# Nanobody mutations against a polyhydroxyalkanoic acid system protein

The surface this nanobody (VHH) covers is mostly helical, with charged side chains interspersed among nonpolar ones. It belongs to a polyhydroxyalkanoic acid system protein from Gammaproteobacteria, and the sequence may represent one domain. All structures and binding effects described here are computed, and none has been measured.

Target sequence: MSQQEQRVATIKISKQHNKPTEEIEELVDDLRNVLEGKYGCSCSRNGDELVIERRGVNGLVKLGDEKVDVDIKLGPMMGMFANQLKPFIEDQLDAHLNED

Starting nanobody: QVQLQESGGGLVQPGGSLRLSCAASGSIASMNFLGWYRQPPGKQREWVATINKRDTPYYADSVKGRFAISRDNAKNTVYLQMNDLKPEDTAVYYCNALGGGRRSWGQGTQVTVSS

Folding the sequences together gives this model.
């Protein structure tokens, strides 16, 4: 694995679910709170997609009826940011999308 | 589901400190997230801080460096230490828990920062 790959991080998470729209909207709200408040991202909704943008960060969350797909690309030197962000997103998906 | 009760609010001068507590009626150890929100006068409720079950904290930019969230699983209590308080921190503060697909809210405690 080259140093270029270690400097450019991608967060890709796919999680299946059978949750109602109400739960998915709560997930979106919780994600936006931390992404906007802590990580300084701009979050916007385009249909069933949540678009995440910041200098050095370009992300997309697809909010499907049966799964949620997260694809966030981070530019060079964003490794520490990725290491904090990925577990946060995983925790949010687990909190909302896992069965009881 | 867990019942939450905040305490520790009050009147404090700018630059002062205050510690909020949130007592839970049951175990908080398995909750995915515990947190604090606040509702300033005439404004919508806003997120302040969150802590996950591994004690990783997250803060809104407006309170970072001044506030500290913590938890004591043995006492089933969540805390918010507020330092260097400012008039814009005036709000009703709400404790919140998310786990098992359910979100629970406390009744709120008033914090007023005024000289």

Residues are numbered sequentially along each chain, without an antibody numbering scheme. Every mutation is in the binder, and each trial is built on and compared with the running best, initially the starting design.

## Trial 1: N52→S

N52→S, in CDR2, comes out ahead in the prediction and becomes the running best. The asparagine only grazes target D91, and serine has no stable contact. Elsewhere, binder R54 settles against target P87 and binder R102 forms a salt bridge with target D100, so the benefit may be indirect.

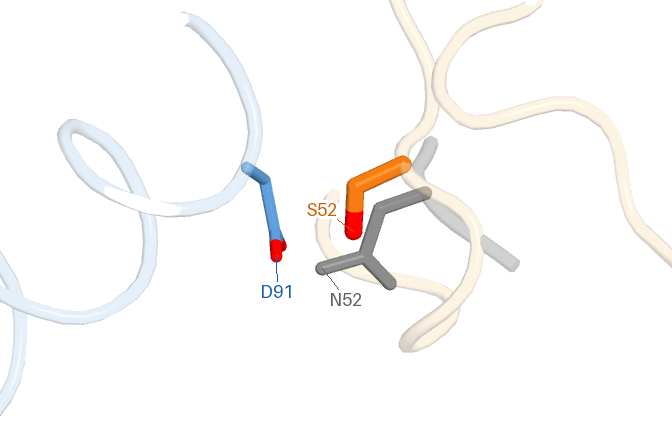
N52→S near target D91, with the old side chain gray, the new one orange and target residues blue. Dashes in these pictures mark polar contacts in a single prediction; some don't hold up in repeat predictions, and the text doesn't count them.

## Trial 2: Y58→S, L98→D, G100→H

With Y58→S, L98→D and G100→H, the design falls far behind in the prediction. CDR2's Y58 lies against target V34, K38 and F88, CDR3's L98 against A95 and H96, and G100 skims A95 and D100. The variant cannot be placed reliably. Losing large hydrophobic side chains is a plausible cause, though no mutation is isolated.

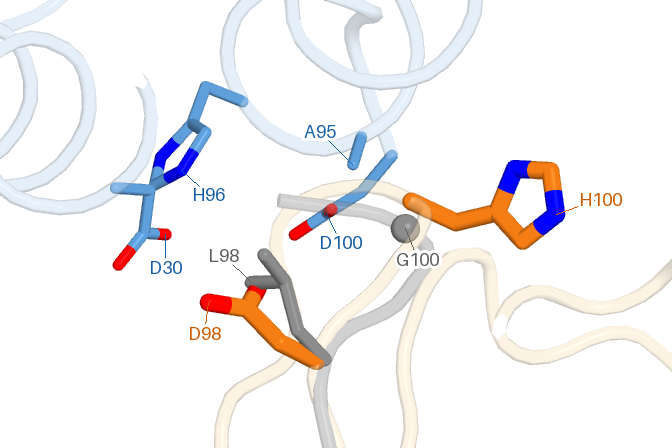
L98→D and G100→H laid onto the earlier pose, with target D30, A95, H96 and D100.

## Trial 3: T56→I, G100→R

The pair T56→I and G100→R comes out ahead in the prediction and is carried forward. In CDR2, isoleucine brushes target K38 just as threonine does. Arginine turns a marginal CDR3 contact into a salt bridge with target D100. Charge pairing is the likelier explanation, although the mutations are only tested together.

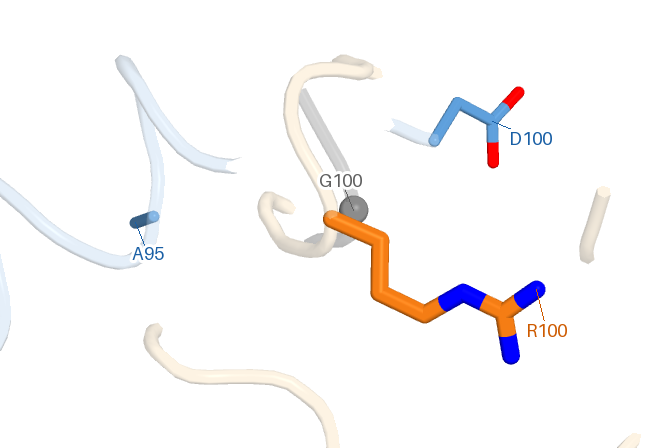
G100→R beside target A95 and D100.

## Trial 4: F33→M

F33→M, in CDR1, lands far behind in the prediction. The phenylalanine ring spans target F88, D91, Q92 and A95, whereas methionine reaches only D91 and Q92. Binder R54 also moves from target P87 to lie against D91. In this pose, a flexible chain apparently covers the helix less well than a broad ring.

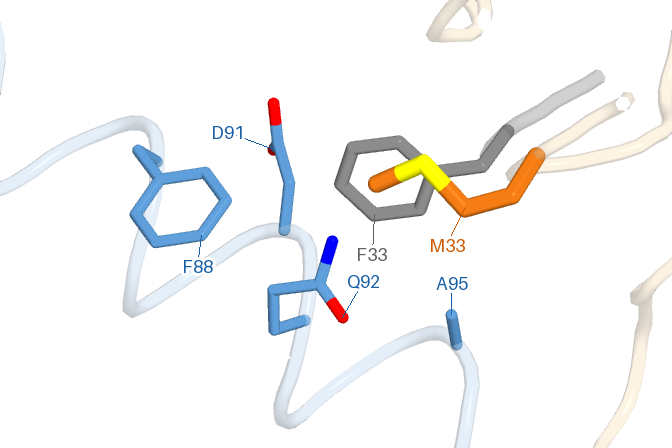
F33→M among target F88, D91, Q92 and A95.

## Trial 5: F33→I, G99→P

Combining F33→I with G99→P puts the design far behind in the prediction. Isoleucine keeps target Q92 and A95 but misses F88 and D91, and proline gives up glycine's faint contact with A95. Binder Y37 gains a hydrogen bond to target N33, but binder K64 and G101 lose theirs to the backbone of target G37 and A95. Both the missing ring and a stiffer CDR3 could contribute.

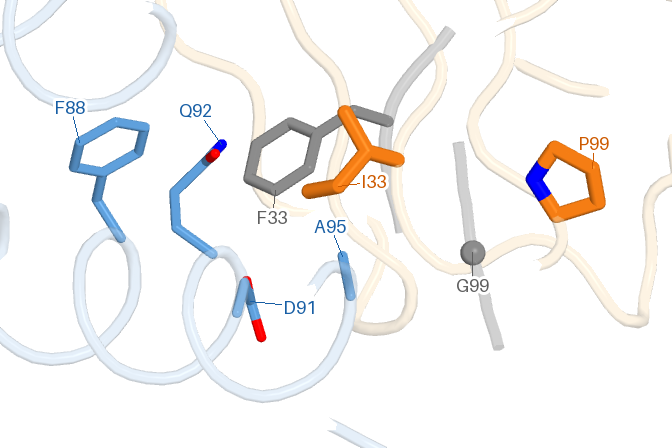
F33→I and G99→P with target F88, D91, Q92 and A95.

## Trial 6: N32→R

The prediction places N32→R, in CDR1, behind the running best. Arginine retains asparagine's contact with target A95 and adds packing and a salt bridge with D94. These seemingly favorable contacts do not explain the setback.

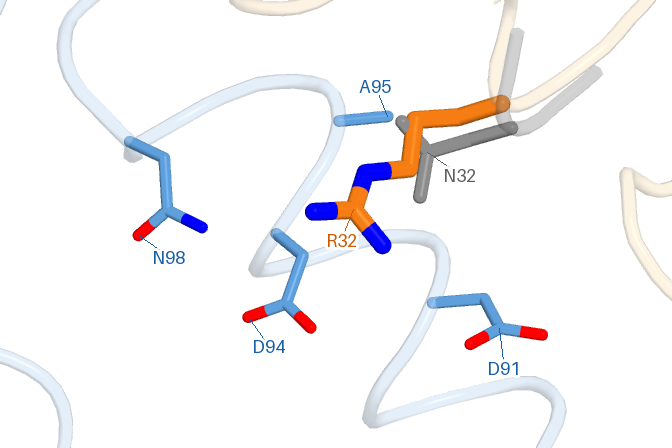
N32→R near target D91, D94, A95 and N98.

## Trial 7: N32→W, F33→K

N32→W together with F33→K comes out far behind in the prediction. The original pair covers target F88, D91, Q92 and A95, while the variant has no dependable placement. Added bulk, or a charge where the ring sat, may be responsible.

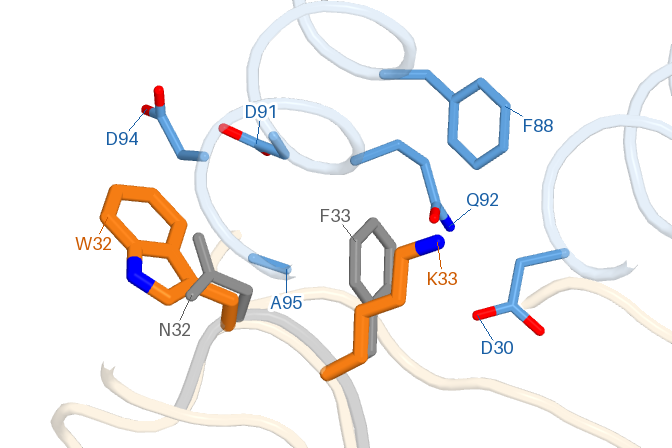
N32→W and F33→K laid onto the earlier pose, with target F88, D91, Q92, D94 and A95.

## Trial 8: R100→Y, R102→V

The CDR3 mutations R100→Y and R102→V leave the design behind in the prediction. Both arginines form salt bridges with target D100. Tyrosine only brushes A95 and D100, and valine makes no lasting contact, which suggests that this acidic loop favors a positive partner.

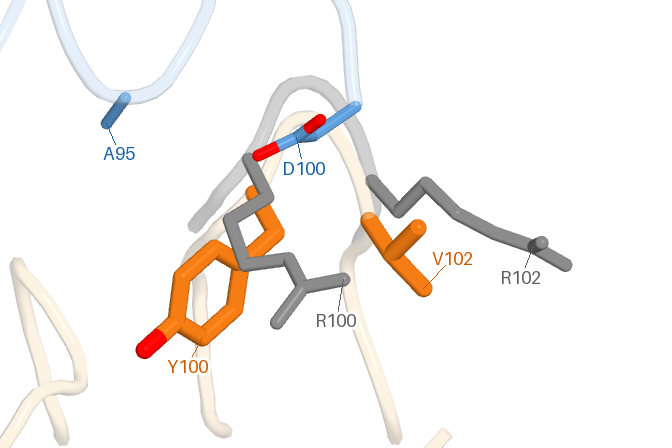
R100→Y and R102→V beside target A95 and D100.

## Trial 9: N32→H, F33→L

For N32→H with F33→L, the prediction is far behind the running best. Histidine keeps target A95 and adds D94, but leucine retains only Q92 and A95 from the ring's footprint. Lost coverage of F88 and D91 may matter, though histidine's share is unknown.

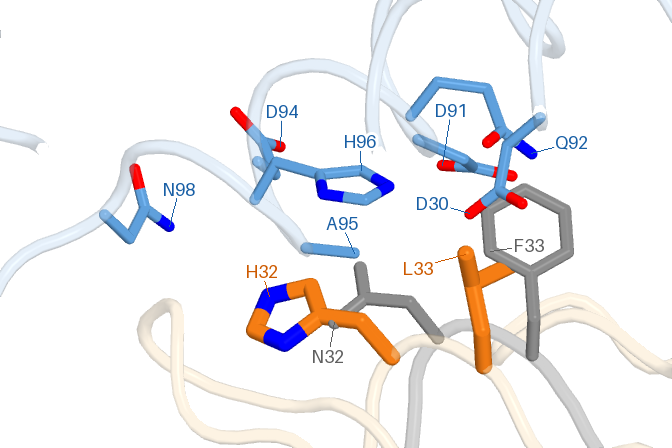
N32→H and F33→L with target D91, Q92, D94 and A95.

## Trial 10: Y58→K, L98→G

Y58→K and L98→G come out far behind in the prediction, and the binding geometry is left uncertain. Lysine would put a positive charge where tyrosine meets target V34, K38 and F88. Glycine removes the side chain resting on target A95 and H96. Either could account for the result.

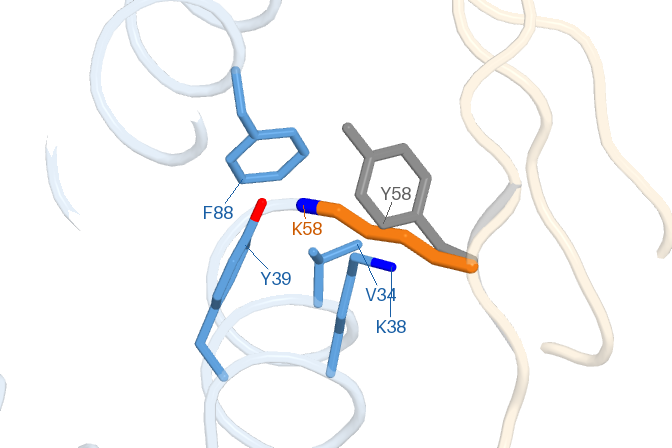
Y58→K laid onto the earlier pose, with target V34, K38, Y39 and F88.

## Trial 11: F33→L, R54→Y

The variant carrying F33→L and R54→Y ends far behind in the prediction. The binder shifts, leaving leucine against target A95 alone. In CDR2, tyrosine loses arginine's P87 contact and D91 salt bridge, merely grazing D91. New hydrogen bonds from binder S52 and D61 to target D91 and G37, respectively, apparently do not compensate.

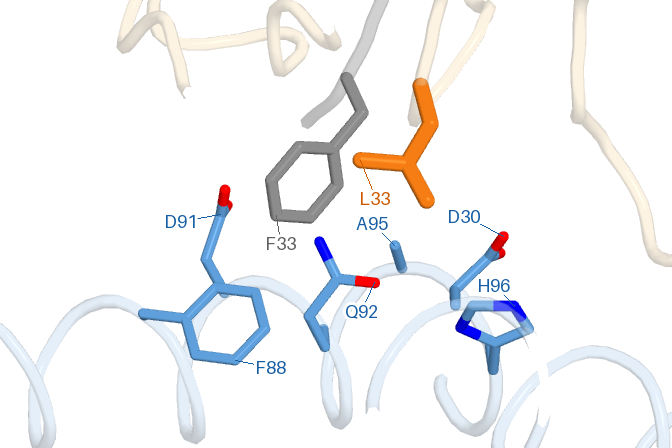
F33→L with target F88, D91, Q92 and A95.

## Trial 12: D55→G, P57→T, R100→K

D55→G, P57→T and R100→K come out about level in the prediction, so the running best stands. In CDR2, position 55 has no stable contact either way, while threonine turns proline's slight touch on target K38 into a backbone hydrogen bond. Lysine stays against target D100 without the salt bridge. The changes may offset one another, or each matter little.

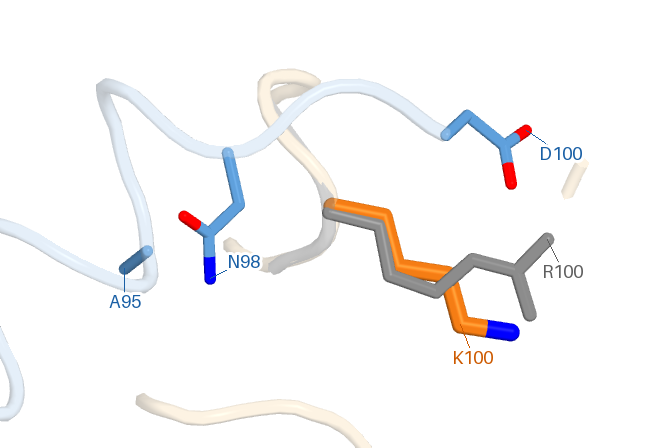
R100→K near target A95, N98 and D100.

## Trial 13: Y58→L

On its own, Y58→L drops far behind in the prediction. Leucine keeps target F88 but loses V34 and K38. Binder K64 loses its hydrogen bond to target G37 and sits near the like-charged K38, while binder R54 leaves target P87. Hydrophobicity alone seems insufficient here without the ring's reach.

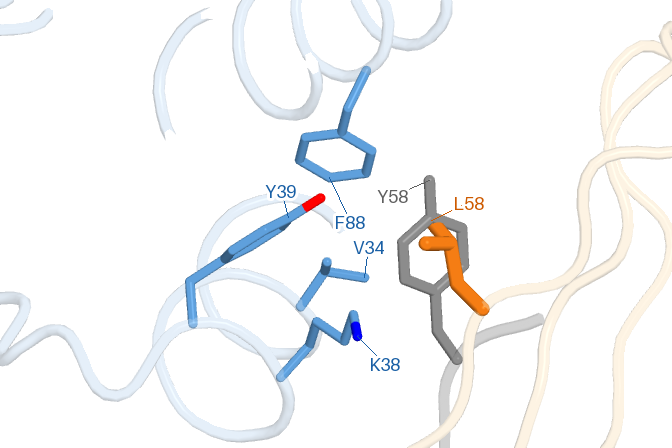
Y58→L among target V34, K38, Y39 and F88.

## Trial 14: R54→V, R100→Y, G101→E

The prediction puts R54→V, R100→Y and G101→E far behind, with no trustworthy arrangement of the complex. The arginines supply salt bridges to target D91 and D100, and the glycine a backbone hydrogen bond to A95. Removing positive charges while adding a negative one probably suits this acidic surface poorly.

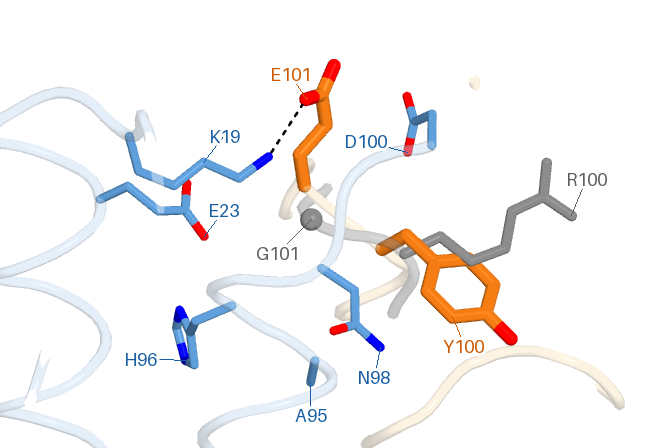
R100→Y and G101→E with target K19, E23, A95 and D100.

## Trial 15: N32→P

N32→P comes out roughly even in the prediction and is not retained. Proline rests against target A95 as asparagine does, suggesting that the amide is dispensable in this pose.

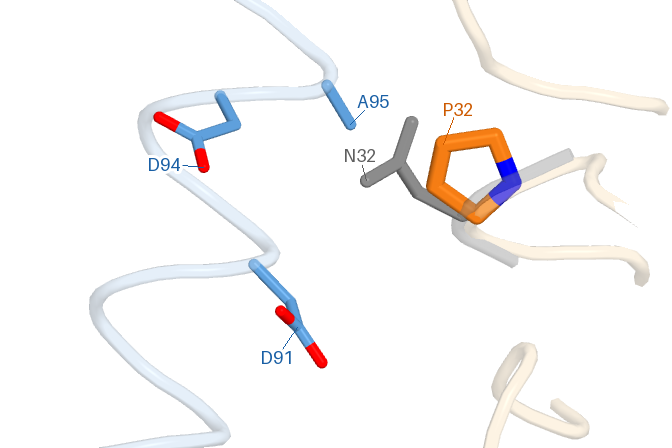
N32→P near target D91, D94 and A95.

## Trial 16: N32→R, F33→M, Y59→T

Together, N32→R, F33→M and Y59→T come out ahead in the prediction and become the running best. The binder repositions. Arginine keeps target A95 and forms salt bridges with E23 and D100, despite the nearby positive K19. Methionine lies against target Q92 and H96, and CDR2's threonine grazes K38, where tyrosine has no stable contact.

In the framework, W47 extends onto target G37 and K38, and Y37 switches its hydrogen bond from target D30 to N33. Binder R54 loses target P87 and its D91 salt bridge. Because N32→R and F33→M each fall behind alone, their value here probably depends on the new pose. Y59→T is never tested separately, so its role is unresolved.

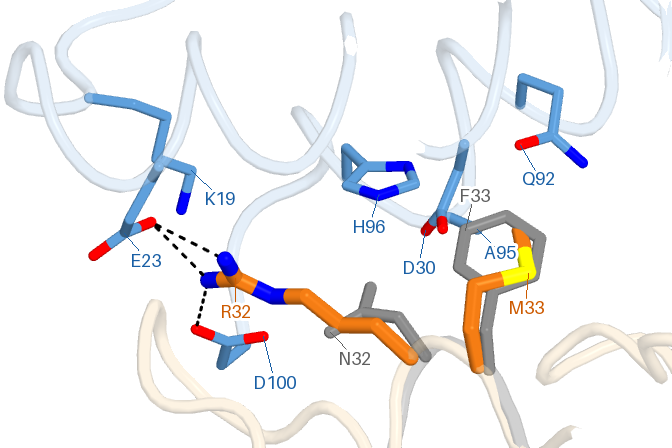
N32→R and F33→M, with the old binder laid onto the new pose, near target K19, E23, Q92, H96 and D100.

## The final design

The overall best carries N32→R, F33→M, N52→S, T56→I, Y59→T and G100→R. It comes out far ahead of the start in the prediction, with a confidently modelled interface.

Final sequence: QVQLQESGGGLVQPGGSLRLSCAASGSIASMRMLGWYRQPPGKQREWVATISKRDIPYTADSVKGRFAISRDNAKNTVYLQMNDLKPEDTAVYYCNALGRGRRSWGQGTQVTVSS

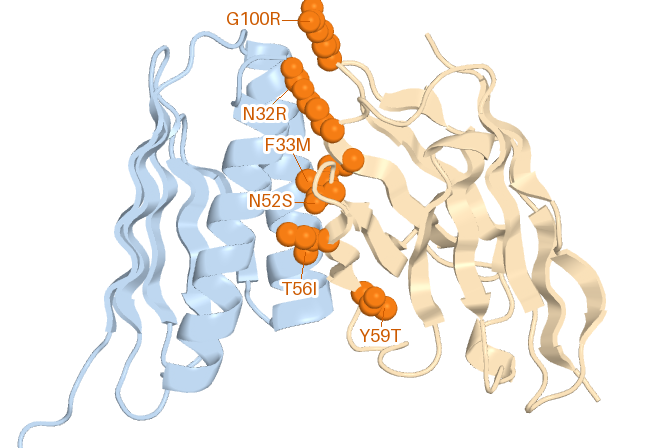
The final complex, with the target pale blue, the binder pale orange and side chains that differ from the start as orange spheres.

## What this target wants from a binder

The predictions favor positive side chains facing the target's acidic residues. In the final model, binder R32 pairs with target E23 and D100, R54 with D94, R100 with D100, and R103 with E26 and D30. Placement matters, since an added salt bridge can accompany a worse prediction.

They also favor aromatic coverage of the patch around target V34 and F88. Binder Y58 has the clearest support, covering both and hydrogen bonding to D91, while W47 lies across target N33, V34, G37 and K38. Binder S52 and I56 also meet target D91. Binder L98 rests against target E26 and H96, though the case for keeping it comes only from combined mutations.

Binder position 33 depends on context: phenylalanine is favored in the earlier pose, and methionine comes out ahead only alongside R32 and T59 in the shifted one. The predictions argue against replacing that ring in isolation, giving up the aromatic side chain at 58, or stripping positive charge from the loops that face the acidic surface.